# Reshaping a nanobody against a DUF497 family protein

The starting design is a 112-residue nanobody set against the strands and loops of its target, a putative conserved DUF497 family protein from Pseudomonadota.

Target sequence: MVAPTLRKLLAAFTFCMHNKLMNIDFDPAKDAANREKHGVALSEAENMEWDTLWAFPDERKHYGEERMVGFAYIGLRLYCVVYTDRADARRVISLRKANTREMKRYAEA

Starting design: EVQLVESGGGLVQAGGSLRLSCVASGIISSNTQMAWYRQPPGNERDWVATINRRMTPYADSVKGRFTVSRDNAKNTLYLQMNSLEPEDTATYYCWDNLRRIWGQGTLVTVSS

The two are predicted to dock like this:
């Protein structure tokens, strides 16, 4: 019984690197709303490839706190994340699959 | 542990140019999104420009006058500022989006 050790090691290394570099939190009420609206748990952002995130400030202010709109992969699918950065964590506000136009724009960038 | 140190700020006449540097003290990935922000006296911190391997967007107020570049061999991010205006007076900060760290800032004063 020889597992695909190299592939498992690479996947584990990538997972450790992403989790080591990003501490995520979210409001449970926002998580419930996101699951209802988009079918995605905000905790899925823990698996996002944050090192290749393509993010921009949201032009609209939200109570003096800068919100960011970003795009990055979770597994094989591109996602759109809305978040705000705090001293001790990246607070995820919403998470959804990217649409076709966004996927094309990300691939072309 | 990564730290960011900005430099190159100073007093400059309107119409002049400055180049700011942001040096990282640790290893940063060439894929990591970096940004420049600025904080005018008595105001909130405003986004200026972003760089990642995909694109380099700029705020409308600086487009065409400011250029961001990156020297990965030196772990350094640059902001070339041309045609400076008094409204560009601010403390300029670099930001590492992955590690979520700010530099300490460098003051740019543009006199009329």

All structures and binding changes here are computed, not measured. Numbering is sequential along each chain, and residues belong to the binder unless marked as the target's.

In CDR1, Gln33 hydrogen-bonds to the backbone of target Ala55. CDR2 lies against target Trp54, Phe56, Tyr106 and Ala109. In CDR3, Asn97 hydrogen-bonds to target Tyr83 and Arg90, Leu98 rests on target Trp50 and Asp51, and Arg100 forms a salt bridge with target Asp85. Framework Tyr37 and Trp47 meet target Glu66 and Pro57, respectively. This design is the first baseline.

## Trial 1: asparagine 52 to aspartate, methionine 55 to arginine, proline 57 to methionine

Together, these changes improve predicted affinity. Asp52 settles against target Trp54, which asparagine only grazes. Arg55 keeps target Trp54 and trades target Phe56 for Ala109, while Met57 spans both aromatic rings. Gln33 and Thr50 also gain contact with target Trp54, so enclosing that ring may explain the benefit. All three changes enter the baseline.

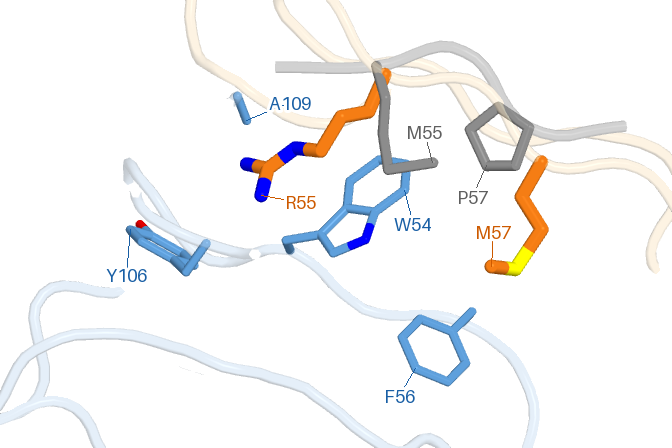
Methionine 55 to arginine and proline 57 to methionine near target Trp54, Phe56 and Ala109, with old side chains gray, new ones orange and target residues blue. Here and below, any dashes link polar atoms that lie close in one sampled model; a bond that most other predictions lack is treated as absent in the text.

## Trial 2: arginine 55 to lysine, asparagine 97 to lysine, leucine 98 to asparagine

Predicted binding goes down sharply, and the baseline stands. No reliable pose emerges. Lys97 may forfeit asparagine's hydrogen bonds and repel target Arg90, but its effect cannot be separated from the others.

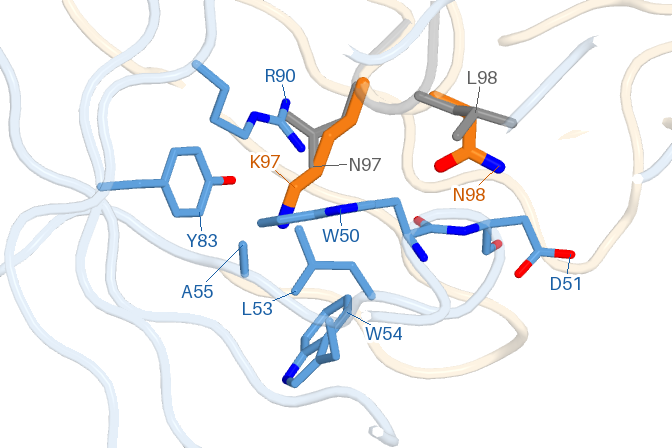
Asparagine 97 to lysine and leucine 98 to asparagine, overlaid on the baseline pose near target Trp50, Tyr83 and Arg90.

## Trial 3: leucine 98 to phenylalanine

Following this change, the modelled complex is more stable. Phe98 keeps target Trp50 and Asp51 and exchanges target His18 for Leu21 and Met22, suggesting that the larger ring better fills a hydrophobic patch. Arg54 also gains a hydrogen bond to the backbone of target Ala109. Phe98 is carried forward.

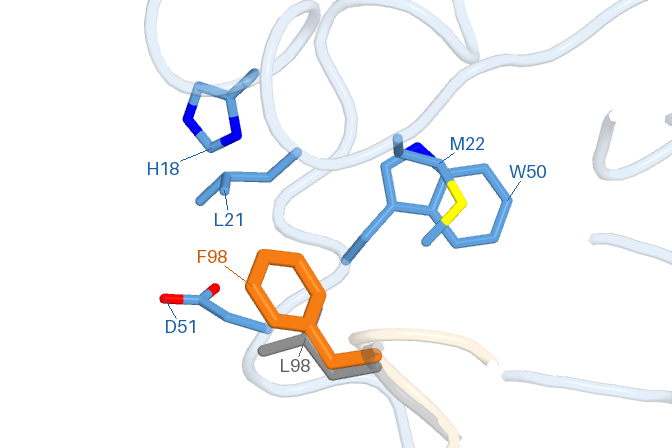
Leucine 98 to phenylalanine among target His18, Leu21, Met22 and Trp50.

## Trial 4: arginine 55 to tyrosine, asparagine 97 to arginine, phenylalanine 98 to tyrosine

This set greatly weakens predicted affinity and is dropped. The binder's placement becomes uncertain. Arg97 could crowd target Arg90, and the Tyr98 hydroxyl may sit poorly in the hydrophobic patch.

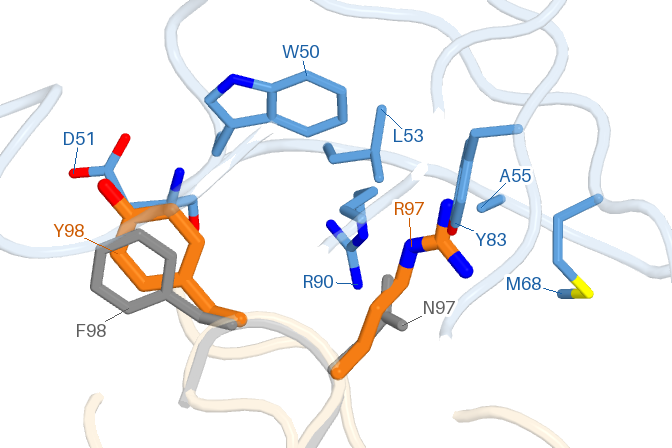
Asparagine 97 to arginine and phenylalanine 98 to tyrosine, overlaid on the baseline pose near target Trp50 and Arg90.

## Trial 5: aspartate 52 to tryptophan, methionine 57 to tryptophan, asparagine 97 to aspartate

Computed binding falls steeply, so the baseline holds. Trp52 reaches more of the target and Trp57 keeps methionine's partners, but Gln33 and Thr50 lose target Trp54. Asp97 gains a salt bridge to target Arg90, yet loses the bond to target Tyr83 and sits near negatively charged target Asp85. The added contacts apparently cannot offset these costs.

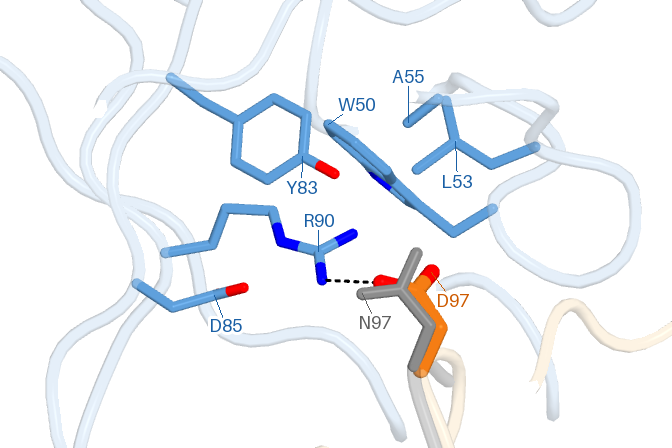
Asparagine 97 to aspartate beside target Tyr83, Asp85 and Arg90.

## Trial 6: arginine 54 to aspartate

With this change, the modelled complex is far less stable, and Arg54 stays. Arginine hydrogen-bonds to target Ala109, whereas aspartate finds no lasting partner. Target Ala109 ends the chain, so its terminal carboxylate may repel an acidic side chain.

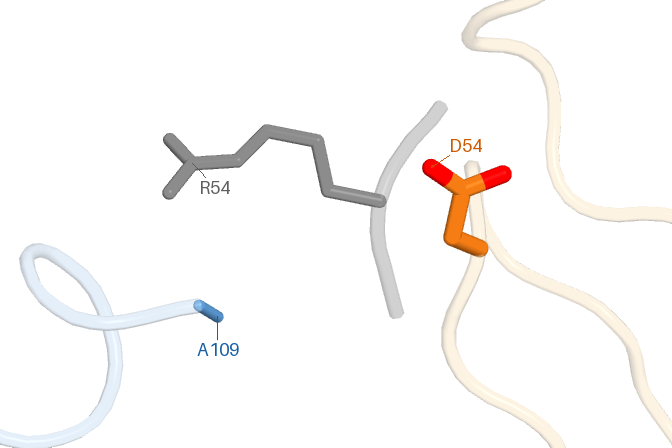
Arginine 54 to aspartate beside target Ala109.

## Trial 7: asparagine 31 to serine, arginine 54 to aspartate

The pair severely weakens predicted affinity and is not kept. There is no dependable pose. Asp54 is already damaging alone, so this says little about Ser31.

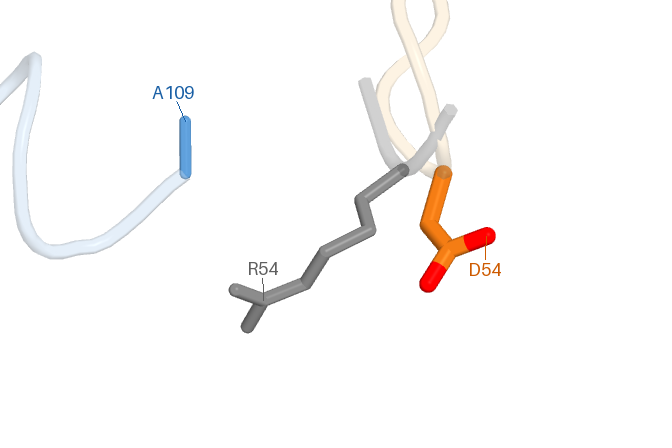
Arginine 54 to aspartate, overlaid on the baseline pose near target Ala109.

## Trial 8: aspartate 52 to asparagine

Predicted binding goes far down, and Asp52 stays. Both side chains touch target Trp54, but with asparagine, Gln33 and Thr50 lose that ring and Tyr37 loses its packing against target Glu66. The carboxylate may help hold CDR2 in shape.

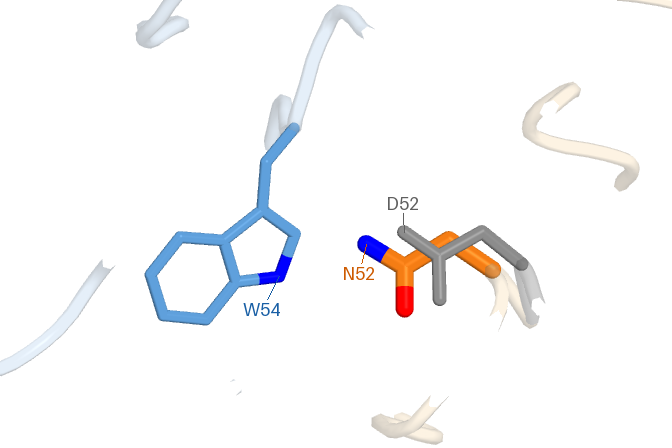
Aspartate 52 to asparagine beside target Trp54.

## Trial 9: asparagine 31 to serine, threonine 32 to valine

Following these changes, the computed complex is more stable, and both join the baseline. Old and new residues alike only skim the target around its Asp51, so local contacts do not explain the gain. Arg55 now leans on target Tyr106, which suggests an indirect effect.

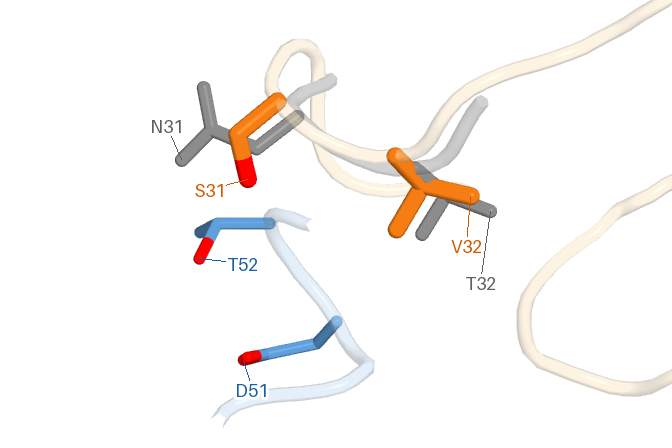
Asparagine 31 to serine and threonine 32 to valine near target Asp51 and Thr52.

## Trial 10: glutamine 33 to proline, isoleucine 51 to phenylalanine, arginine 100 to phenylalanine

These changes greatly reduce expected affinity and are discarded. The pose is unresolved, but proline cannot reproduce glutamine's hydrogen bond to target Ala55, nor phenylalanine the salt bridge to target Asp85.

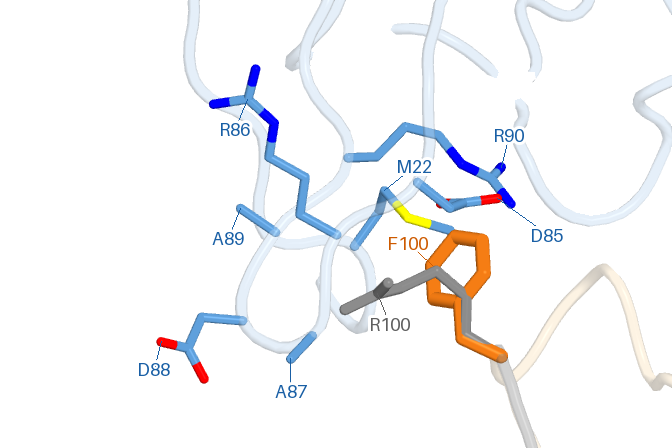
Arginine 100 to phenylalanine, overlaid on the baseline pose near target Asp85, Arg86 and Ala87.

## Trial 11: aspartate 52 to asparagine, phenylalanine 98 to valine

Modelled binding drops sharply, leaving the baseline unchanged. No clear pose forms. Valine may be too short to span target Leu21 and Trp50, although Asn52 alone could account for the loss.

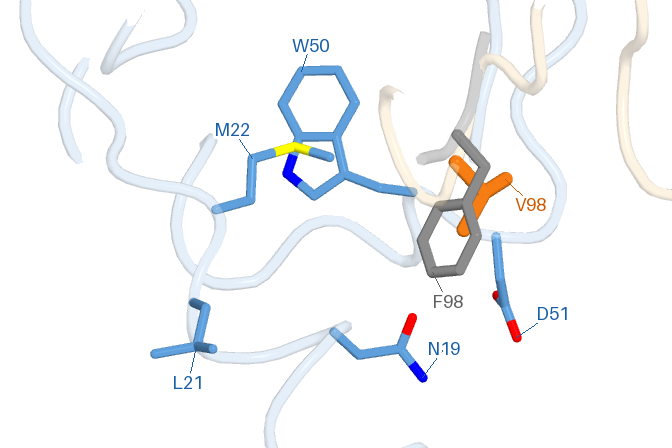
Phenylalanine 98 to valine near target Leu21, Trp50 and Asp51.

## Trial 12: isoleucine 51 to asparagine, tryptophan 95 to asparagine

After these changes, the predicted complex is much less stable, with no settled pose, and neither is kept. Ile51 only brushes target Trp54, as Trp95 does target Asp85 and Arg90. Lost contacts therefore explain little, and these hydrophobic residues may instead support the nanobody's fold.

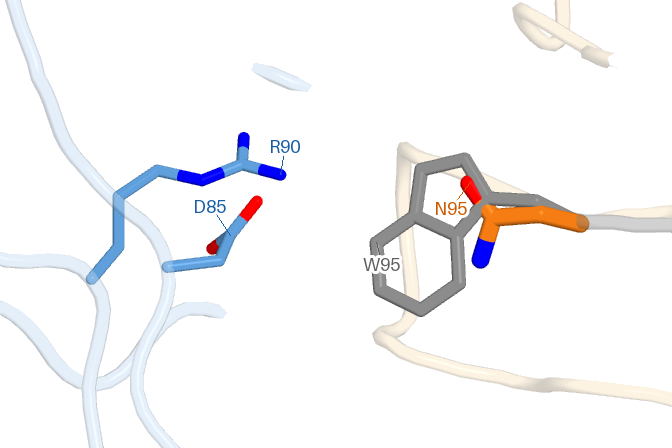
Tryptophan 95 to asparagine, overlaid on the baseline pose near target Asp85 and Arg90.

## Trial 13: arginine 55 to leucine, threonine 56 to leucine, phenylalanine 98 to isoleucine

This combination strongly weakens computed affinity, so the baseline remains. The binder cannot be placed reliably. Losing Arg55's hydrogen bond to target Tyr106, or Phe98's ring against target Trp50, could contribute.

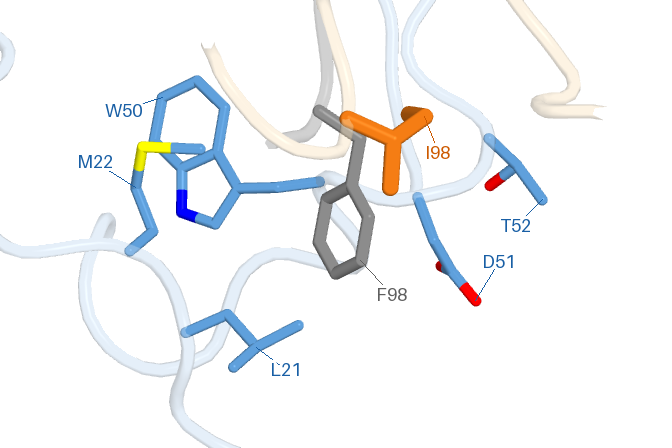
Phenylalanine 98 to isoleucine, overlaid on the baseline pose near target Leu21 and Trp50.

## Trial 14: asparagine 97 to alanine

Predicted binding goes down steeply, and Asn97 stays. Alanine cannot make side-chain hydrogen bonds to target Tyr83 and Arg90. This single change leaves no trustworthy pose, suggesting that those bonds anchor CDR3.

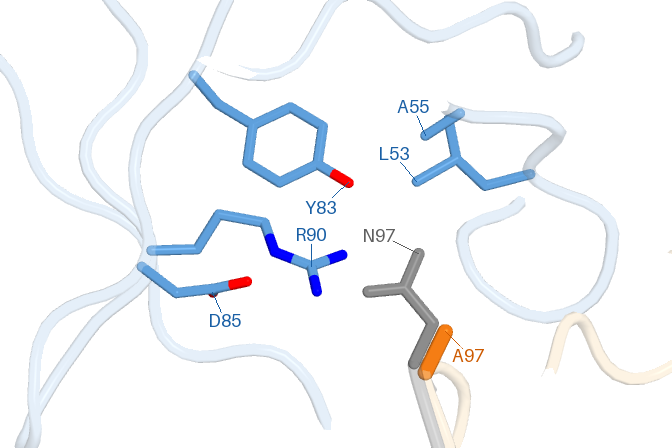
Asparagine 97 to alanine, overlaid on the baseline pose near target Tyr83 and Arg90.

## Trial 15: valine 32 to glycine, arginine 55 to tyrosine, arginine 100 to glutamine

Following these changes, the modelled complex is far less stable, and the baseline holds. The pose is uncertain. Neutral Gln100 cannot form a salt bridge with target Asp85, and Tyr55 may lose arginine's bond to target Tyr106.

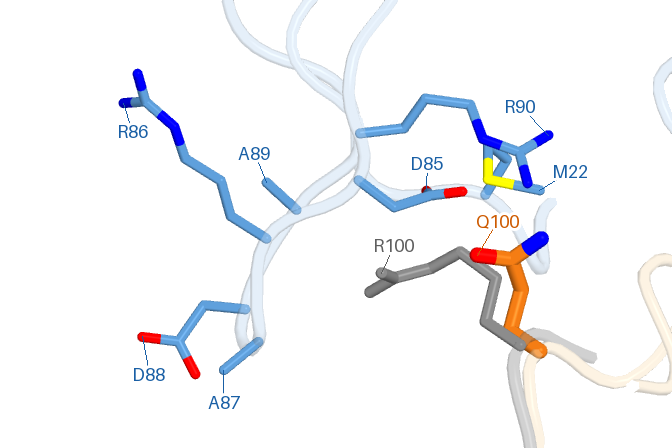
Arginine 100 to glutamine, overlaid on the baseline pose near target Asp85 and Arg86.

## Trial 16: arginine 55 to glycine, asparagine 97 to glycine, arginine 100 to glutamine

The set greatly weakens predicted affinity and is dropped. No firm pose remains, plausibly because side-chain bonds to target Tyr83, Asp85, Arg90 and Tyr106 are disrupted together.

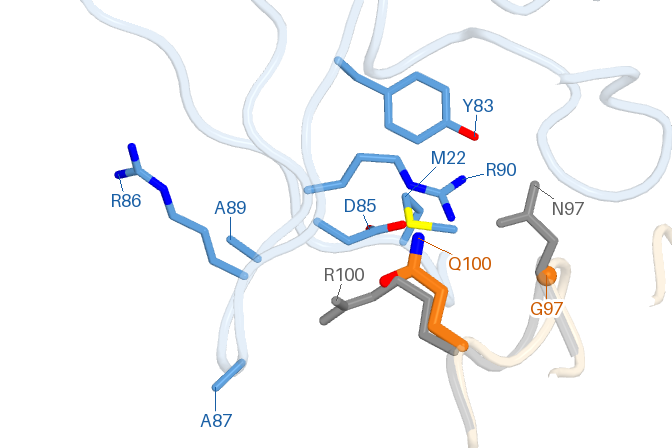
Arginine 100 to glutamine and asparagine 97 to glycine, overlaid on the baseline pose near target Tyr83, Asp85 and Arg90.

## The resulting design

The best design comes from trial 9 and is predicted to bind far better than the start, with a confidently modelled interface. It carries Ser31, Val32, Asp52, Arg55, Met57 and Phe98.

Final sequence: EVQLVESGGGLVQAGGSLRLSCVASGIISSSVQMAWYRQPPGNERDWVATIDRRRTMYADSVKGRFTVSRDNAKNTLYLQMNSLEPEDTATYYCWDNFRRIWGQGTLVTVSS

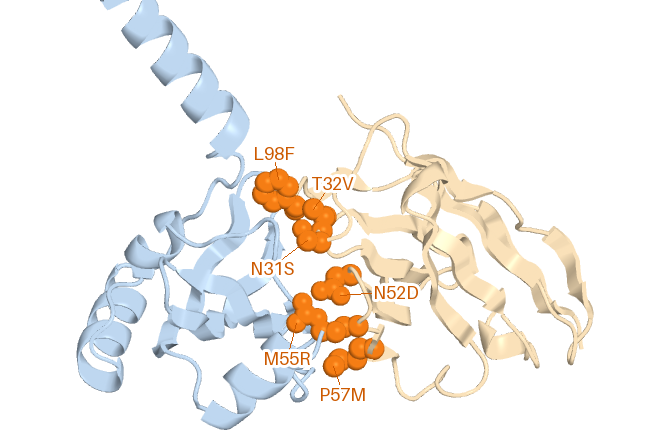
The whole final complex, with the target pale blue, the binder pale orange and side chains that differ from the start as orange spheres.

## What this target wants

In CDR3, the predictions favor a compact, neutral hydrogen-bonding residue, Asn97, for target Tyr83 and Arg90, and a nonpolar aromatic ring, Phe98, against target Leu21 and Trp50. In CDR2, they favor aspartate over asparagine at 52, beside target Trp54, and arginine over aspartate at 54, near the target's C-terminus. Single changes support all four preferences.

Other preferences rest on contacts and combined changes. The models favor a long, positive Arg100 for target Asp85, Arg55 reaching the backbone of target Tyr106, a flexible, hydrophobic Met57 across target Trp54 and Phe56, and Gln33 bonding to the backbone of target Ala55. Ser31 and Val32 help as a pair.

The predictions argue against shrinking or charging position 97, neutralizing 52 or making 54 acidic. Less directly, they also discourage small side chains at 98, removing the arginines at 55 and 100, and polar replacements for Ile51 and Trp95.